User: The target is an N-acetyltransferase from Eubacteriales. Its site spans helices, strands and loops in the C-terminal half.

Target sequence: MILKDDKVLLRAIEEEDAQILMDLINDPEVENAVYGWSYPVSLSAQKKWIANLNNDSTVRYAIEFEKRMVGVAIISSIDMKNRTANMNIKLLKSARGKGIATRVVNLLIQYCFEELNLHCLTANVIERNRGSRKLWEKLGFLQDGVLRDRIYKNGKYHNVIAYSLLKEECYERNW

Starting nanobody: EVQLVESGGGLVQAGGSLRLSCVASGIDTRFPIRAWYRQPPGNERDWVATILTRGTNYADSVKGRFTVSRDNAKNTLYLQMNSLEPEDTATYYCWDQKSGIWGQGTLVTVSS

How do they meet?

Model: The structures and binding changes are all computational predictions, not measurements. Numbering is sequential along each chain; the binder residues discussed fall below 100, the target's above. CDR1 meets target C170 to E172, CDR2 lies across E137 to F141 and around E169, and CDR3 reaches the helix bearing N106 and E114. Each step modifies the incumbent, the best design so far.

User: Is T29→S/F31→G predicted to improve on the start?

Model: No, it is a setback. Glycine loses the phenyl ring's packing against target Q110, C170 and Y171. Binder T29 only grazes the target, so the missing ring is the likelier cause.

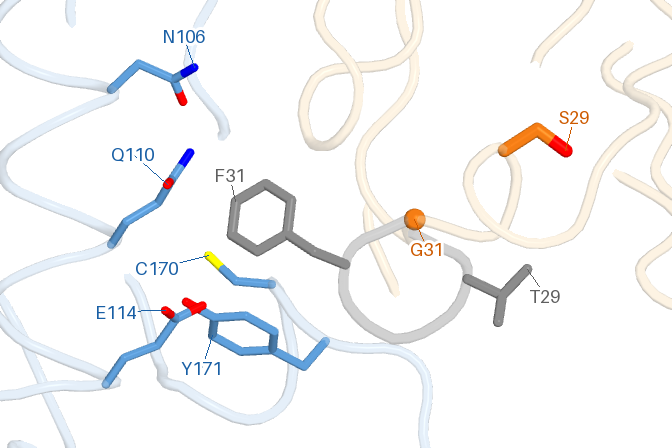
T29→S/F31→G, with old side chains gray, new ones orange, and target residues including Q110, C170 and Y171 blue. Each close-up shows one of several predicted models, with close polar atoms joined by dashes; some don't hold up in repeat predictions, and the text doesn't count them.

User: Does R30→V/P32→N/K98→Y undermine the incumbent?

Model: No, it keeps pace in the prediction, and the start stays. Binder N32 adds hydrogen bonds to target C170 and E172, perhaps offsetting lost salt bridges to E114 and E168.

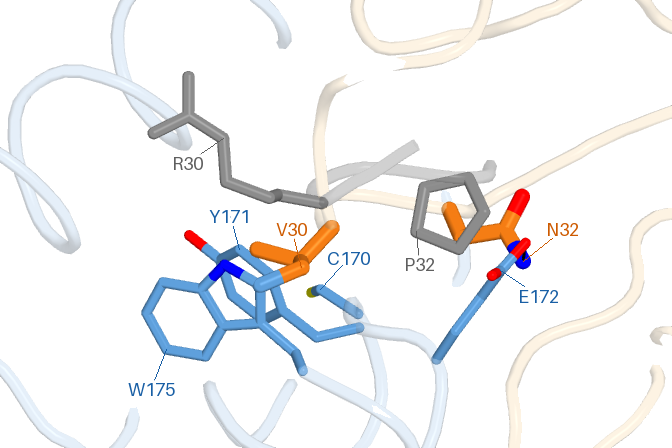
R30→V/P32→N beside target C170, Y171 and E172.

User: Is binding worse or better with P32→V/T53→Q/Q97→R?

Model: It is predicted to be far worse. Glutamine loses threonine's side-chain hydrogen bonds to the target backbone at E168 and E169, while binder R97 rests against N106 without bonding. Either loss may contribute.

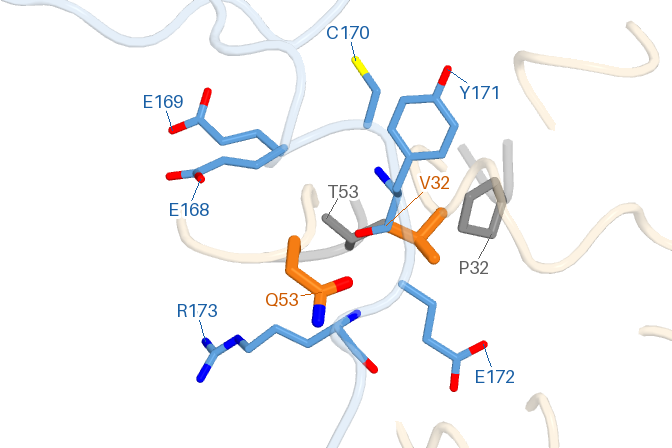
P32→V/T53→Q with target E168 through R173.

User: State whether D28→L/T53→N is favourable for binding.

Model: Favourable, as modelled, so it becomes the incumbent. Binder N53 bonds to the target backbone at E168 and Y171, and F31 and P32 gain packing, which may help. Position 28 makes no lasting contact either way.

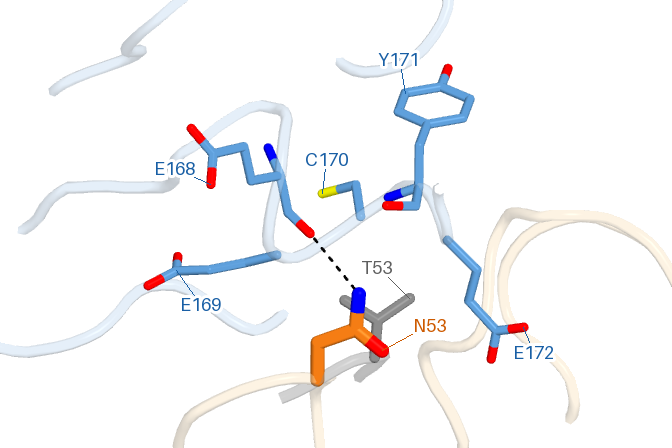
T53→N beside target E168, E169 and Y171.

User: Is R30→S/N57→L expected to be an improvement?

Model: No, it is a large setback, with no reliable pose. Leucine cannot reproduce binder N57's hydrogen bonds to the target backbone at E137 and F141, a plausible cause.

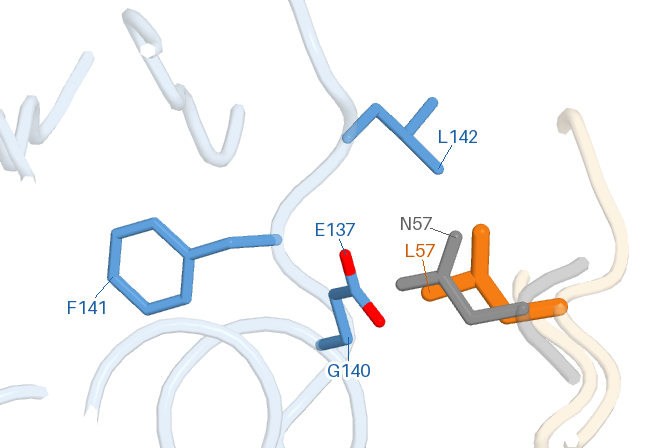
N57→L near target E137 and F141.

User: Does L28→Q/P32→K/T50→D undermine the incumbent?

Model: Yes, severely in the prediction, leaving the binder's placement uncertain. Binder T50 bonds to target K138's backbone, where a carboxylate may be unwelcome, and P32's packing along C170 to E172 is also at stake.

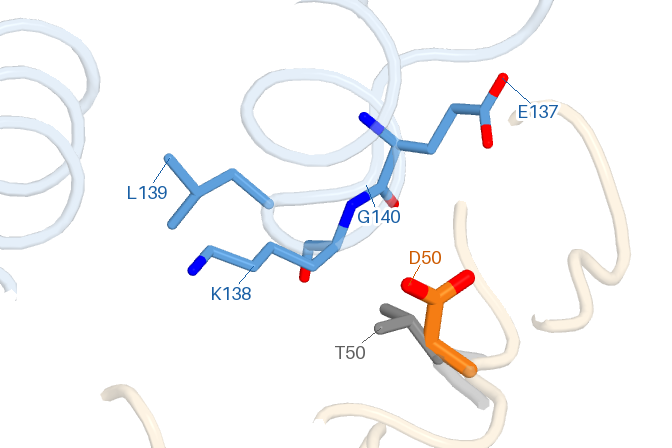
T50→D laid onto the earlier design's pose, near target K138 and L139.

User: Is predicted binding worse or better with N53→T/G55→R/K98→R?

Model: Better, and all three carry forward. Where glycine only brushes target L142, binder R55 packs against it, bonds to G140's backbone and pairs with acidic E169. T53 regains its E169 bonds, and R98 keeps the E114 salt bridge. The credit cannot be separated.

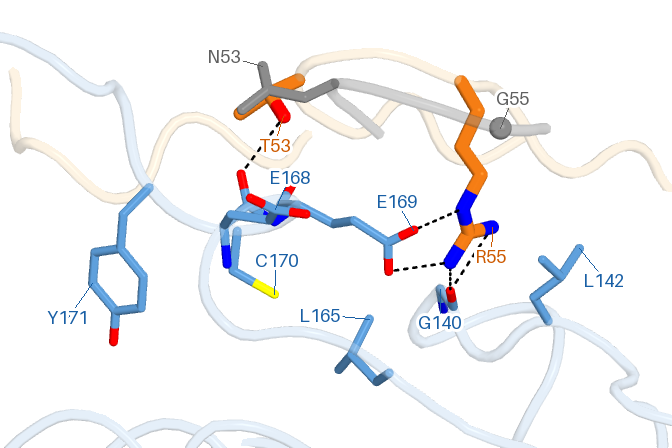
N53→T/G55→R among target G140, L142 and E169.

User: Is L52→I/Q97→R favourable or unfavourable?

Model: Strongly unfavourable, as computed. Binder I52 retains leucine's contacts, and R97 bonds to target N106 but gives up L139. CDR1 loses contacts with I109, E172 and W175, suggesting a disturbance beyond the replacements themselves.

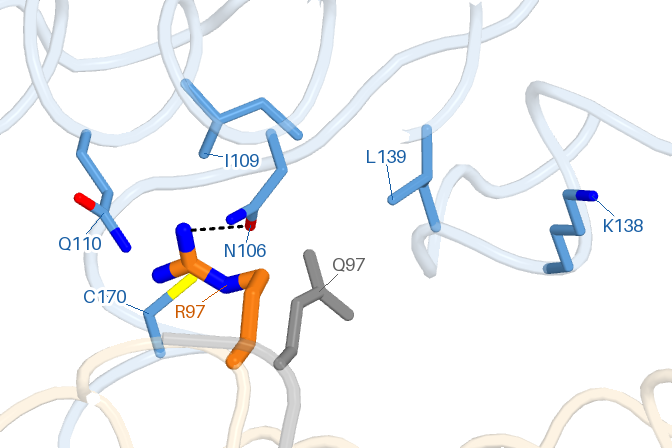
Q97→R near target N106, I109 and L139.

User: Is I33→V/R54→F predicted to beat the incumbent?

Model: No, it is roughly equal and is not kept. Valine touches target C170 as isoleucine does. Phenylalanine removes a positive charge near target R173 but scarcely reaches E168.

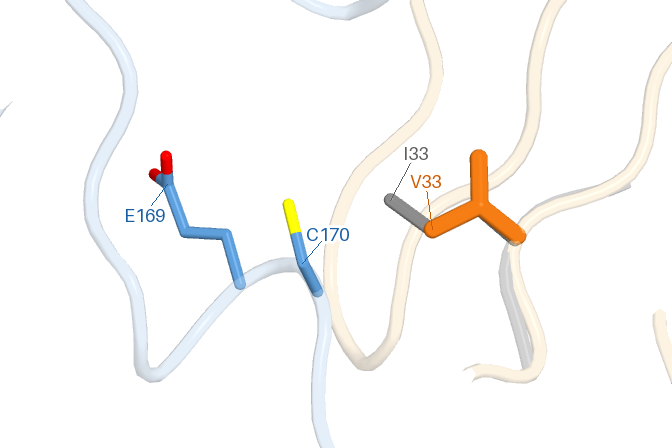
I33→V beside target E169 and C170.

User: Does L28→D/I33→V undermine what already works?

Model: No, it is predicted to build on it and becomes the incumbent. Binder position 28 still lacks steady contact and V33 still meets target C170, so their contacts do not explain the gain. Elsewhere, binder Q97 engages N106 more fully.

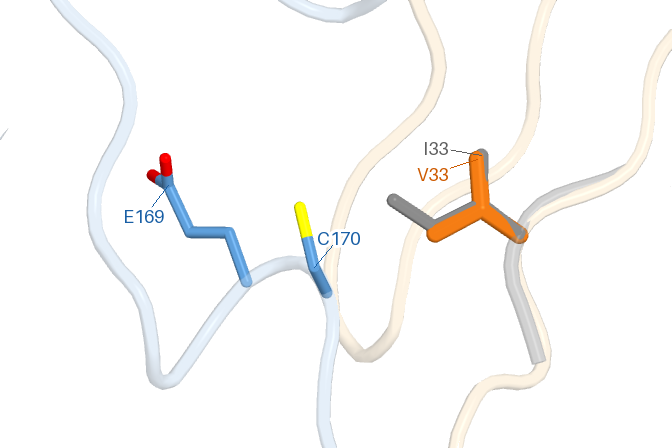
I33→V with target E169 and C170.

User: Is binding worse or better with N57→K/R98→A?

Model: Far worse, the model predicts. Lysine lies against target E137 without asparagine's bonds to the backbone, and alanine forfeits the E114 salt bridge and a Q110 hydrogen bond. Two likely anchors go at once.

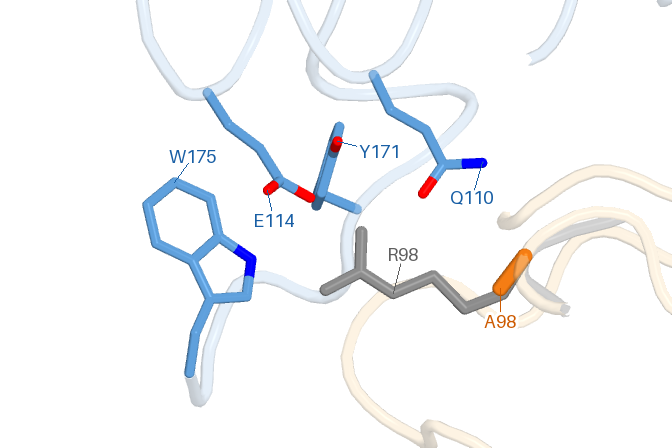
R98→A near target Q110 and E114.

User: State whether P32→N/Q97→M is favourable or unfavourable.

Model: Neither; the prediction looks neutral, and the incumbent stays. Binder N32 adds bonds to target C170 and E172. Methionine trades glutamine's side-chain bond to N106 for hydrophobic packing against I109 and L139.

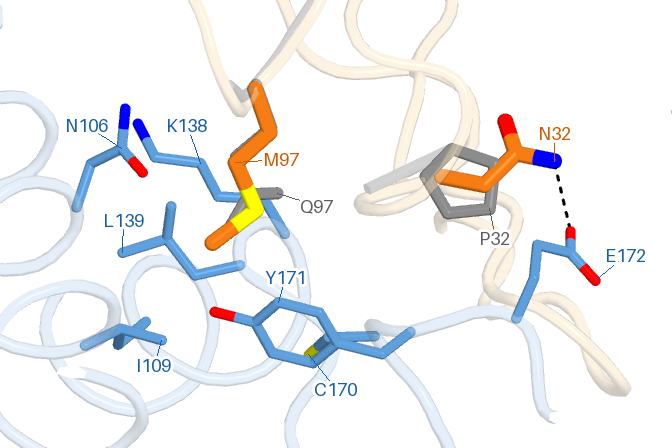
P32→N/Q97→M among target N106, L139, C170 and E172.

User: Is D28→E/R30→E/R55→K a predicted improvement?

Model: No, it falls behind. Binder E28 remains off the interface and E30 gains a salt bridge to target R173. K55 keeps the E169 pairing but loses the G140 backbone bond, hinting that arginine offers more than charge.

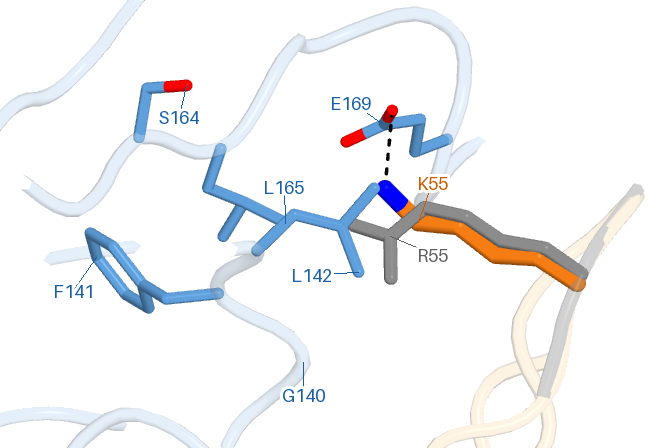
R55→K beside target G140, L142 and E169.

User: Does T50→W/L52→I undermine the incumbent?

Model: Yes, badly as modelled, and no dependable pose emerges. Tryptophan may be too bulky where binder T50 bonds to target K138's backbone, though isoleucine could also disturb the packing against G140 and E169.

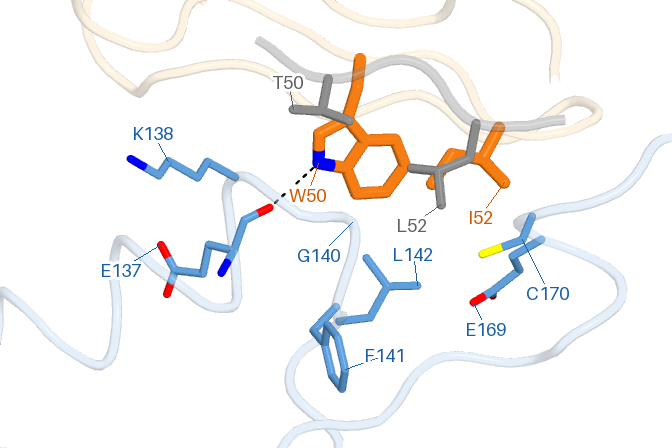
T50→W/L52→I near target K138, G140 and E169.

User: Is computed binding worse or better with F31→R/T53→A?

Model: Worse. Of the ring's target partners, arginine keeps Y171 but loses Q110 and C170. Alanine lacks the hydroxyl that bonds to the backbone of E168 and E169. Both losses plausibly matter.

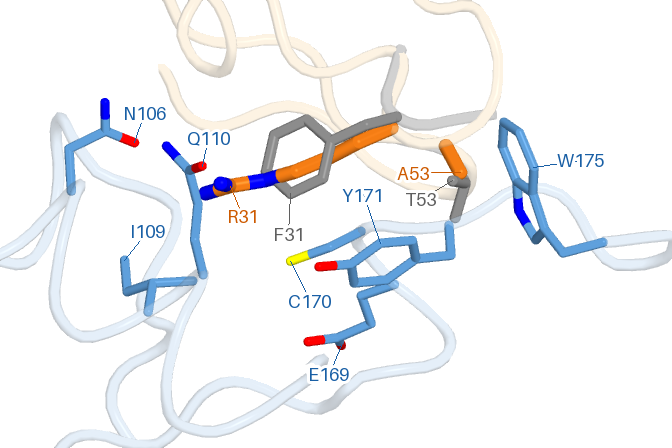
F31→R/T53→A among target Q110, E169, C170 and Y171.

User: Is F31→N/L52→R favourable or unfavourable?

Model: Very unfavourable in the prediction, with no trustworthy placement. The aromatic ring goes, and a long, charged side chain may fit poorly where binder L52 sits against target G140 and E169.

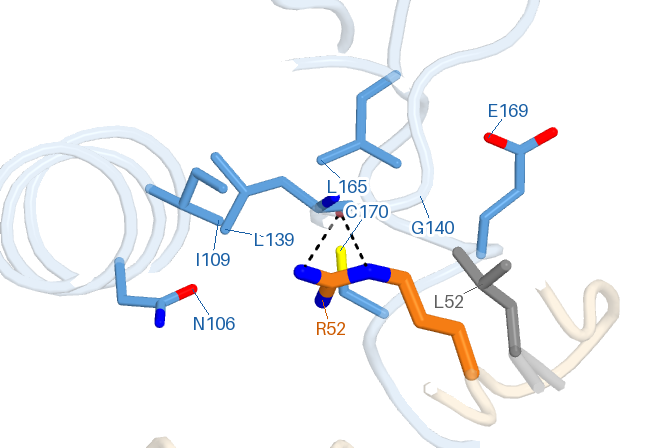
L52→R near target G140, L165 and E169.

User: Is R30→K/N57→T/R98→F expected to improve on the incumbent?

Model: No, it falls far behind. Binder K30 loses the backbone bond to target E172, T57 seems too short to bond with E137 and F141, and uncharged F98 cannot pair with E114.

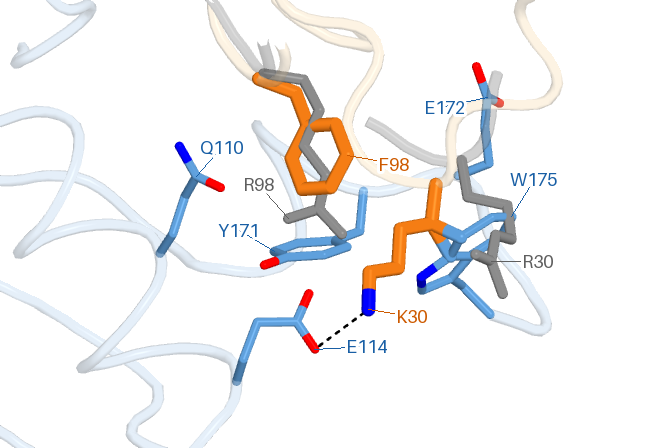
R30→K/R98→F with target Q110, E114, E172 and W175.

User: Does F31→Y/N57→Q undermine the incumbent?

Model: No, it is predicted to keep pace, without displacing it. Tyrosine preserves the packing against target Q110, C170 and Y171, and glutamine's amide preserves the bonds to E137 and F141.

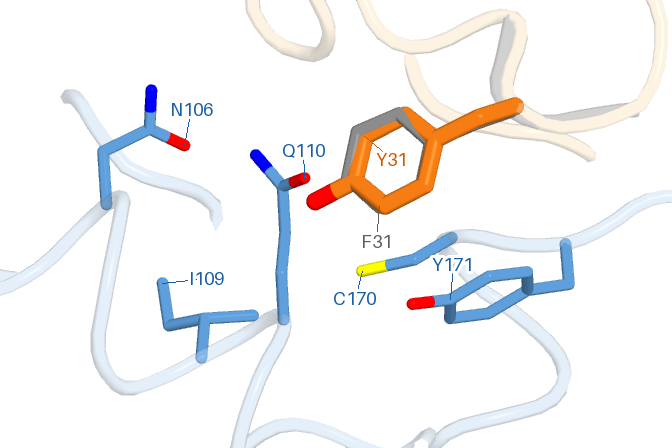
F31→Y beside target Q110, C170 and Y171.

User: Which design is best overall?

Model: The incumbent from step ten, with the net replacements I33→V/G55→R/K98→R. It is predicted to bind far better than the start, with a confidently modelled interface.

Final sequence: EVQLVESGGGLVQAGGSLRLSCVASGIDTRFPVRAWYRQPPGNERDWVATILTRRTNYADSVKGRFTVSRDNAKNTLYLQMNSLEPEDTATYYCWDQRSGIWGQGTLVTVSS

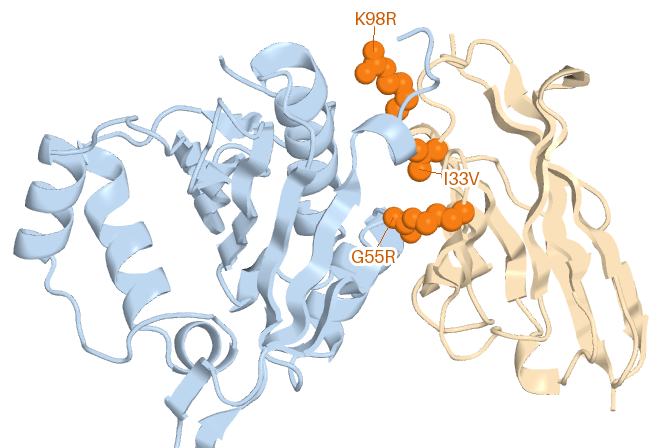
The final complex, target pale blue and binder pale orange, with side chains that differ from the start as orange spheres.

User: What does this target want from a binder?

Model: Replacements come in groups here, so individual preferences are inferences. The predictions favour an aromatic ring at binder position 31, a compact hydrophobe at 33 and leucine at 52. Exposed target backbone suits hydrogen-bond donors: threonine at 50, threonine or asparagine at 53, and an amide at 57. Arginines at 55 and 98 complement target E169 and E114. Binder D46, W47 and W95 also make contact, but are never varied.

Position 32 appears to tolerate asparagine, and 97 methionine. The predictions argue against removing the ring at 31 or the amide at 57, adding bulk or charge at 50, and placing isoleucine or arginine at 52, alanine or glutamine at 53, or arginine at 97.